Q: The target is the iron-responsive transcriptional regulator RirA: MRLTRQTNYAIRMLMYCAANDGKLSRIPEIARAYNVSELFLFKILQPLVEHGLVETVRGRNGGVRLGRASQDISLFDVVRVTEENFSMAECFENDASECPLVDSCGLNAALREALNAFFAVLMKYSIADLVKARPNVRLLLGLDEMEAPRIAR

The starting minibinder is: HESPREAAERLLEAAWFEVLERHGGDLSDEEFEREFARIVRELARREIGDPAVLAEIERELDRMLQ

The two are predicted to dock like this:
Amino acid sequence: MRLTRQTNYAIRMLMYCAANDGKLSRIPEIARAYNVSELFLFKILQPLVEHGLVETVRGRNGGVRLGRASQDISLFDVVRVTEENFSMAECFENDASECPLVDSCGLNAALREALNAFFAVLMKYSIADLVKARPNVRLLLGLDEMEAPRIAR
Amino acid sequence: HESPREAAERLLEAAWFEVLERHGGDLSDEEFEREFARIVRELARREIGDPAVLAEIERELDRMLQ
């Protein structure tokens, strides 16, 4: 099982916005911080905006910010918006009808329990928790540089 | 004083809002990439009259759309 690259960078985009302390962030700046294309970020922005995780403001002074407080966005909230399904085995899919054990499959039950435990863990962690766990997150993302006084210029 | 890169970034944002307004979140990844690229190039050609400046902006857009 692997979370998609889109889910990974959706979480990173939300962390960037959370670390920017409510200020509007620009997609090109986020793309540079994570070394990914603007196209890729604009693609993953669509479901985040549609489901209220991100808010956009048009115009030269516009950008993106969290649509809810970072402590109110769990990792599960993001995953369920950005992932289409969580198939861990063929028996979770249409091929389940071909398995002779489909009605009482112990493997299917065990895998569903593991998946539910995975989701339960994701529900425990918020975007705020991830940002707080990295004490230098603003520096690593270059946010302090953008806010620094222009005295050295 | 807008550089070609700054212009390209602004045009990408404008195109994204236009895609969102027209289609919401209903496009597949491939459809989004195609429509987004189409709209941003159209906006660039409509706004920029100088062929040399347009060429610089289109090079930046090509890089950003990969």

A: All structures and effects on binding here are a computational model's estimates, not measurements.

Q: What does E13K/E21H/E33D do to the binder?

A: Predicted affinity is far lower. In the starting design, binder E21 and E33 form salt bridges with target R58 and K43 respectively, while E13 only grazes the surface. The variant has no reliable placement. Weakening those bridges is a plausible cause, but no single change can be blamed.

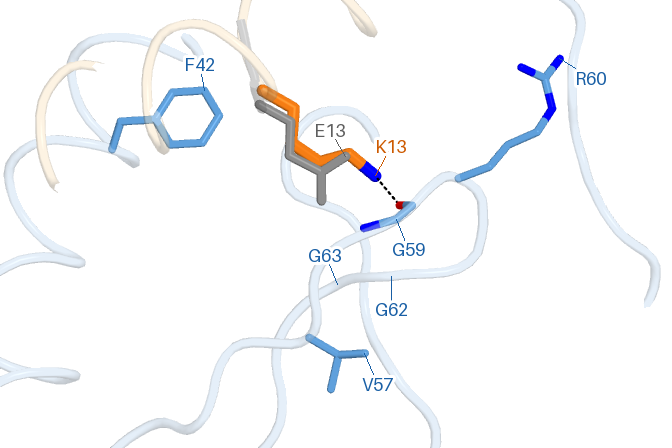
E13K is shown near target F42, V57, G59 and R60, with the old side chain gray, the new one orange and target residues blue. Each close-up shows one of several predicted models, with close polar atoms joined by dashes; the description keeps to bonds found in a majority of the models.

Q: And F36Y, in helix 2?

A: It gives much lower predicted affinity. Binder F36 rests against target L39 and F42, and with tyrosine no convincing complex emerges. The added hydroxyl may be too bulky or polar for this hydrophobic patch.

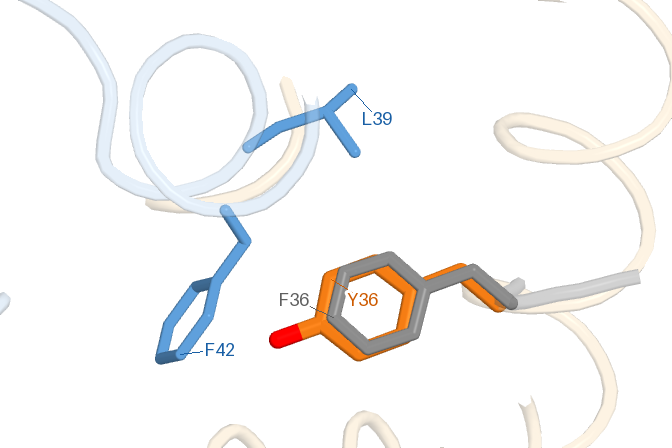
F36Y is shown with target L39 and F42.

Q: What about F32K, a turn earlier?

A: Predicted affinity is again far lower. The binder's F32 ring lies against target F42, K43 and Q46, whereas the lysine variant cannot be placed with confidence. Losing the ring and bringing a positive charge near target K43 could both hurt.

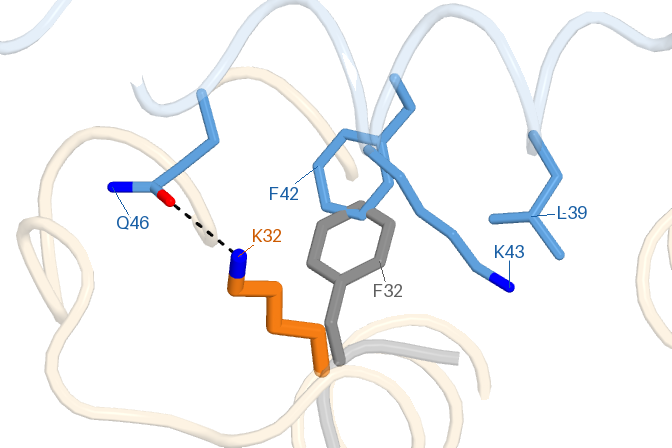
F32K is shown with target L39, F42, K43 and Q46.

Q: How does E13S/W16F/Q66Y fare?

A: Predicted affinity is about the same, so the starting design remains the incumbent. In helix 1, F16 keeps tryptophan's packing against target F42, L45, Q46 and V49, but loses target T56 and a hydrogen bond to the F42 backbone. Binder F17 and L20 gain contacts with target V57 and V49 respectively, perhaps compensating. Binder positions 13 and 66 hardly engage the target before or after.

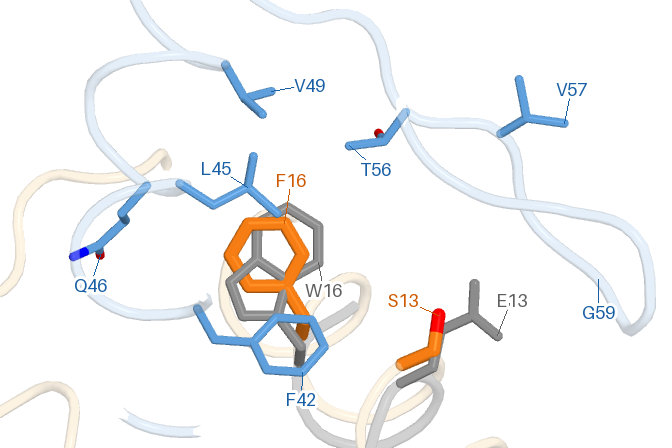
W16F and E13S are shown with target F42, L45, Q46, V49 and T56.

Q: What happens with the charge reversal E9R?

A: Predicted affinity is lower. Binder position 9 still touches target P28, but its salt bridge switches from target R32 to E38. Meanwhile, binder L12 loses its packing with target E38, and binder D29 with target K43. The new pairing apparently does not repay those losses.

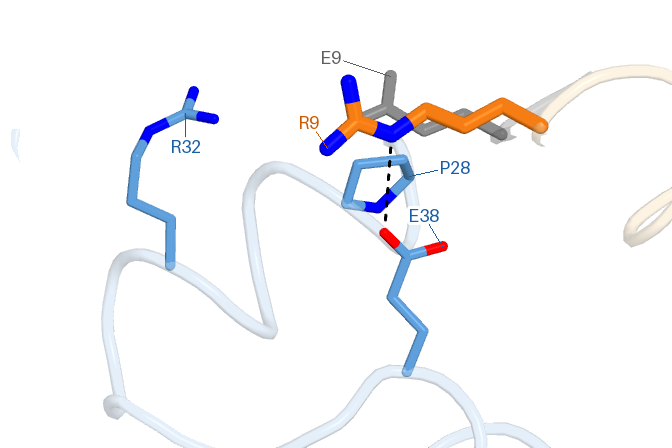
E9R is shown with target P28, R32 and E38.

Q: And W16L?

A: This variant is far lower in predicted affinity. Binder W16 spreads across target F42, L45, Q46, V49 and T56, and leucine leaves the binding arrangement uncertain. Since phenylalanine is tolerated here, the site seems to need a flat ring as well as hydrophobicity.

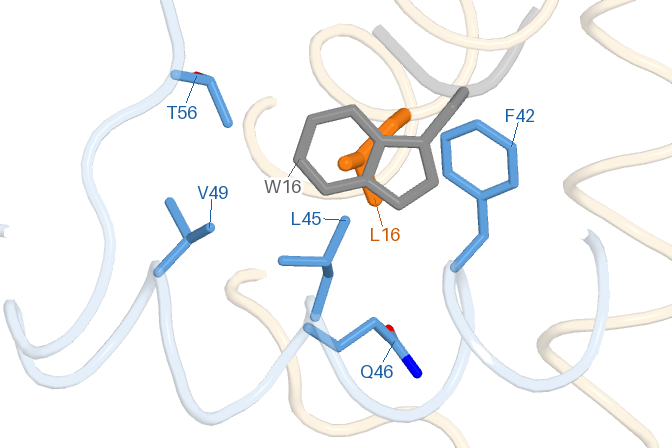
W16L is shown with target F42, L45, Q46, V49 and T56.

Q: What does D29R do, early in helix 2?

A: It lowers predicted affinity sharply. Binder D29 hydrogen-bonds to target Q6 and sits against K43. No dependable complex is modelled with arginine, whose length and positive charge probably suit that lysine neighbor poorly.

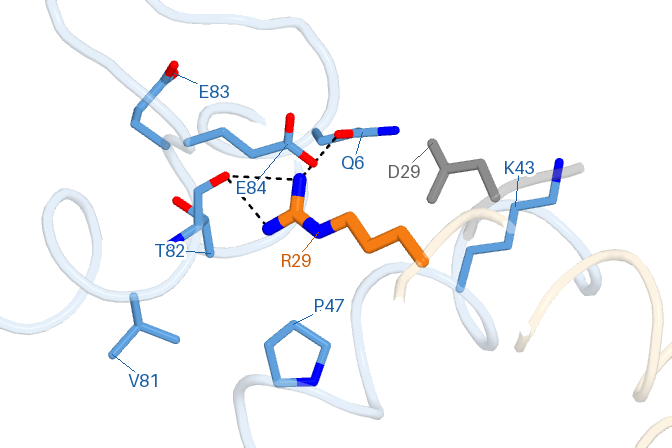
D29R is shown with target Q6, K43, P47 and E83.

Q: And E33F?

A: Predicted affinity comes out lower. The new ring contacts target L39 and K43 but cannot keep glutamate's salt bridge to that lysine. Binder D29 takes over the bridge, while binder M64 loses its packing with target E38 and its backbone hydrogen bond to L39. An acid seems better suited to position 33 than extra hydrophobic surface.

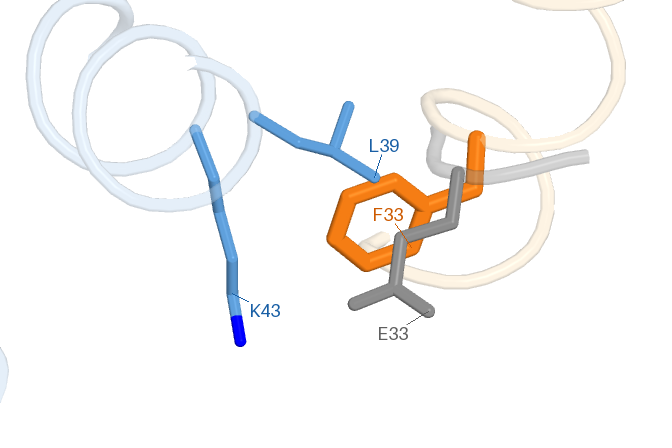
E33F is shown with target L39 and K43.

Q: What comes of G25Y/F36Y/L65E?

A: Much lower predicted affinity. In the incumbent, the binder's loop residue G25 skims target E50, while binder F36 and L65 both cover target L39. The variant has no trustworthy placement. F36Y does comparable damage alone, so this says little about the other changes.

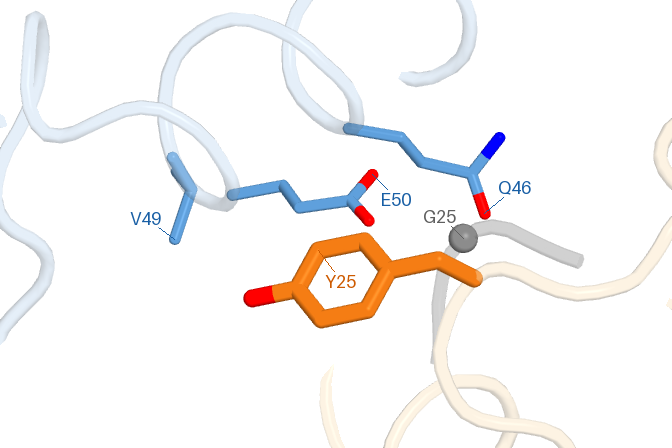
G25Y is shown near target Q46, V49 and E50, with the variant laid onto the earlier design's pose.

Q: How about L12F/E13H/D29Q?

A: Here too, predicted affinity is far lower. Binder L12 normally fits against target E38 and F42, and binder D29 bonds to target Q6. Crowding at position 12 or losing the charge at 29 might matter, but the changes come together and the variant's contacts cannot be read reliably.

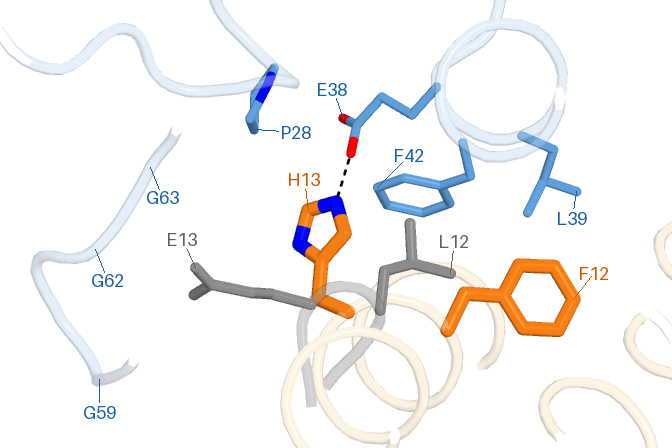
E13H and L12F are shown with target P28, E38, L39 and F42.

Q: What does W16I give?

A: Predicted affinity falls far below the incumbent's. As with leucine, tryptophan's broad contact around target F42 and L45 gives way to an unresolved complex, supporting a preference for an aromatic ring.

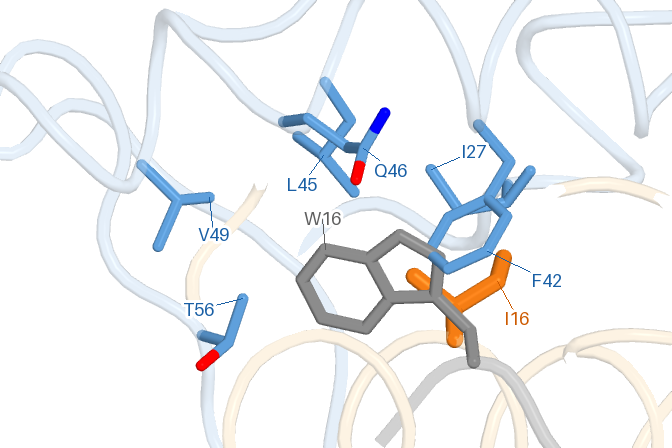
W16I is shown with target F42, L45, Q46, V49 and T56.

Q: And E13D alone?

A: Predicted affinity is essentially unchanged, and the incumbent stays. Both acids merely brush target F42 and G59, so shortening this side chain probably costs little.

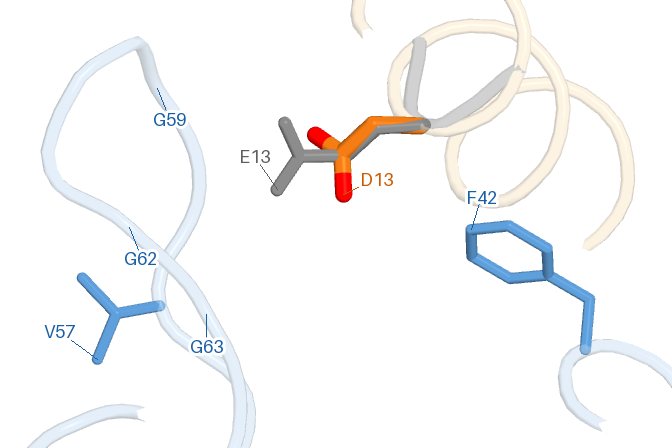
E13D is shown with target F42, V57, G59 and G63.

Q: What is the effect of F32Y?

A: Predicted affinity is much lower. Phenylalanine's fit against target F42, K43 and Q46 is replaced by no clear binding mode. Aromatic character is apparently not enough, and the hydroxyl may lack room or a partner.

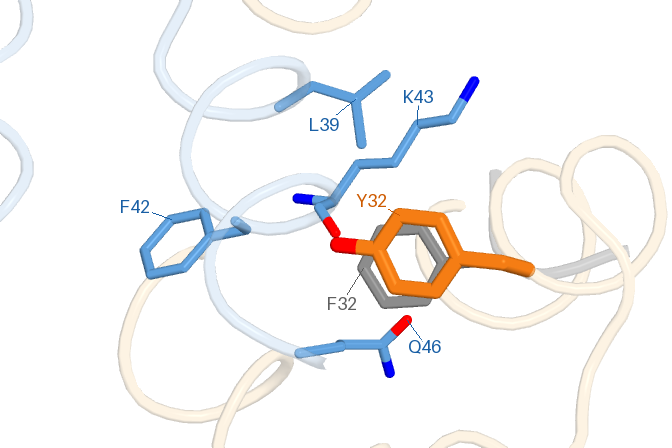
F32Y is shown with target L39, F42, K43 and Q46.

Q: How does E2D/E9D/F32Q compare?

A: It has lower predicted affinity. Binder position 2 makes no lasting contact either way, and D9 keeps the bridge to target R32. Binder Q32 only grazes target K43 and Q46, and binder W16 trades target L45 and V49 for L39. Losing the ring is the likeliest cause, though it is not isolated here. Being neutral and flexible, glutamine may be less disruptive than lysine or tyrosine.

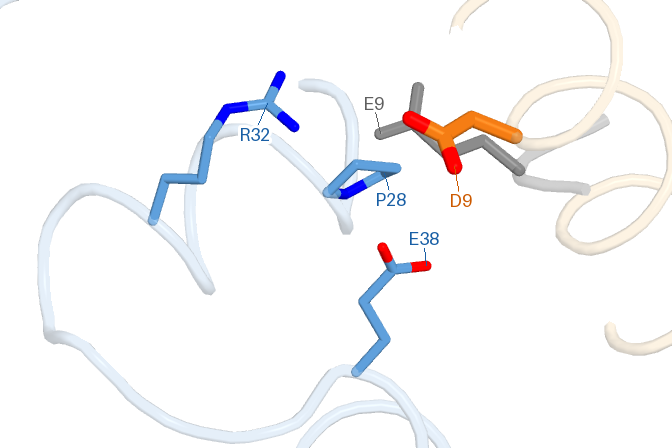
E9D is shown with target P28, R32 and E38.

Q: What about F36M?

A: Predicted affinity is higher, and this variant becomes the incumbent. Methionine keeps the contact with target L39 but not F42, and binder M64 lets go of target E38 and L39. These losses do not explain the gain, though a flexible side chain may fit more easily than a ring.

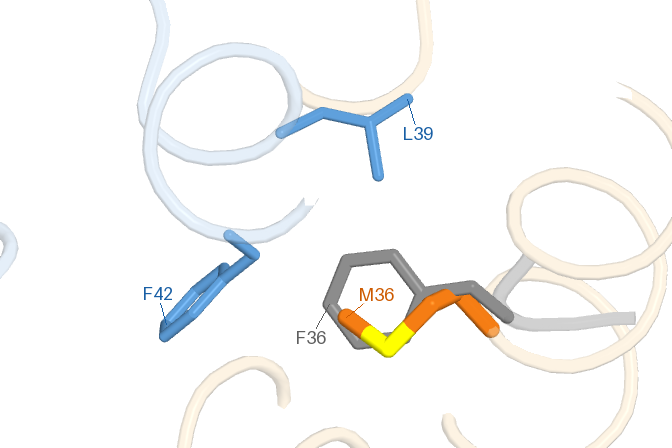
F36M is shown with target L39 and F42.

Q: And W16F on that background?

A: It raises predicted affinity and is carried forward. In the M36 incumbent, binder W16 touches target F42, L45, V49, T56 and V64 but already lacks its backbone hydrogen bond. Phenylalanine retains just target F42 and L45, so the contacts alone do not account for the improvement. With no hydrogen bond left to lose, the smaller ring may fit better. Its earlier neutral showing involves both a different background and accompanying changes.

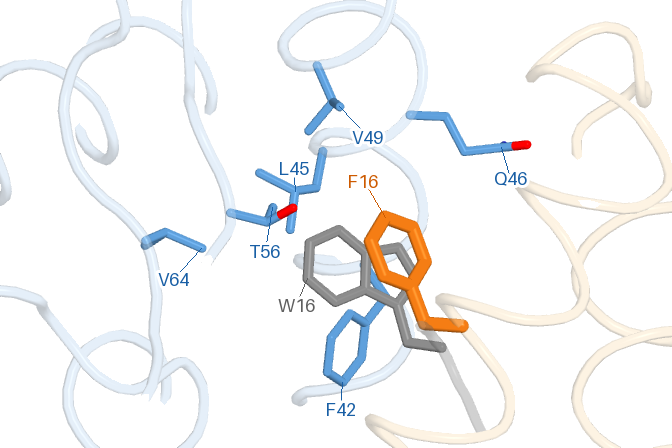
W16F is shown with target F42, L45, V49, T56 and V64.

Q: What does F17Y/E21D/G25T do?

A: Predicted affinity is higher, making this the new incumbent. Binder Y17 preserves the packing against target T56 and R58. Binder D21 forms a salt bridge with target R58, which E21 scarcely reaches in the preceding incumbent. In the loop, T25 turns glycine's glancing contact into packing with target Q46 and E50 and a hydrogen bond to E50. Like-charge pairings also disappear, between binder R10 and target R60 and between binder D26 and target E50. The new polar contacts plausibly help, but the credit belongs to the set.

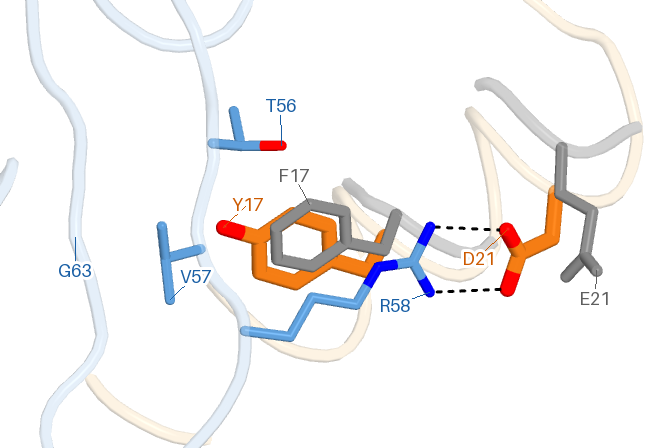
F17Y and E21D are shown with target T56, V57, R58 and G63.

Q: Which design is best overall?

A: The one carrying W16F/F17Y/E21D/G25T/F36M, with far higher predicted affinity than the start and a confidently modelled interface. Its sequence is: HESPREAAERLLEAAFYEVLDRHGTDLSDEEFEREMARIVRELARREIGDPAVLAEIERELDRMLQ

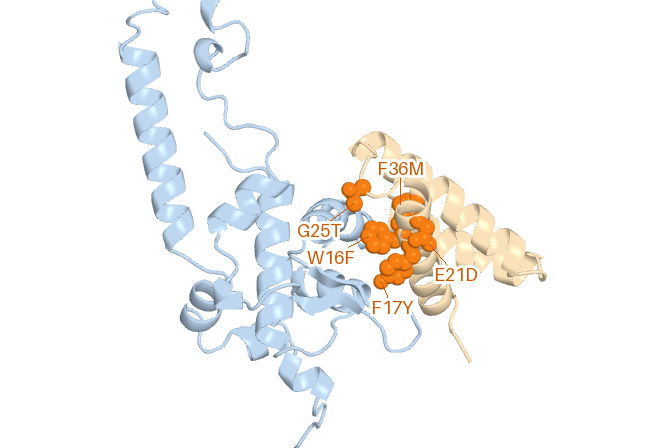
The final complex is shown with the target pale blue, the binder pale orange and side chains that differ from the start as orange spheres.

Q: What does this target want from a binder?

A: The predictions favor a closely fitted hydrophobic center over target L39, F42 and L45. On the binder, that means an aromatic ring at 16, phenylalanine at 32 and methionine at 36, flanked by L12 and L65. Alongside M36, phenylalanine is preferred to tryptophan at 16.

Around that center they favor acids: binder E9 facing target R32, D21 facing target R58, E33 facing target K43, and D29 bonding to target Q6. Binder Y17 and T25 are favored as a set with D21, with the threonine reaching target E50.

They disfavor leucine or isoleucine at binder position 16, tyrosine at 32 or 36, positive charge at 9, 29 or 32, and phenylalanine in place of the acid at 33.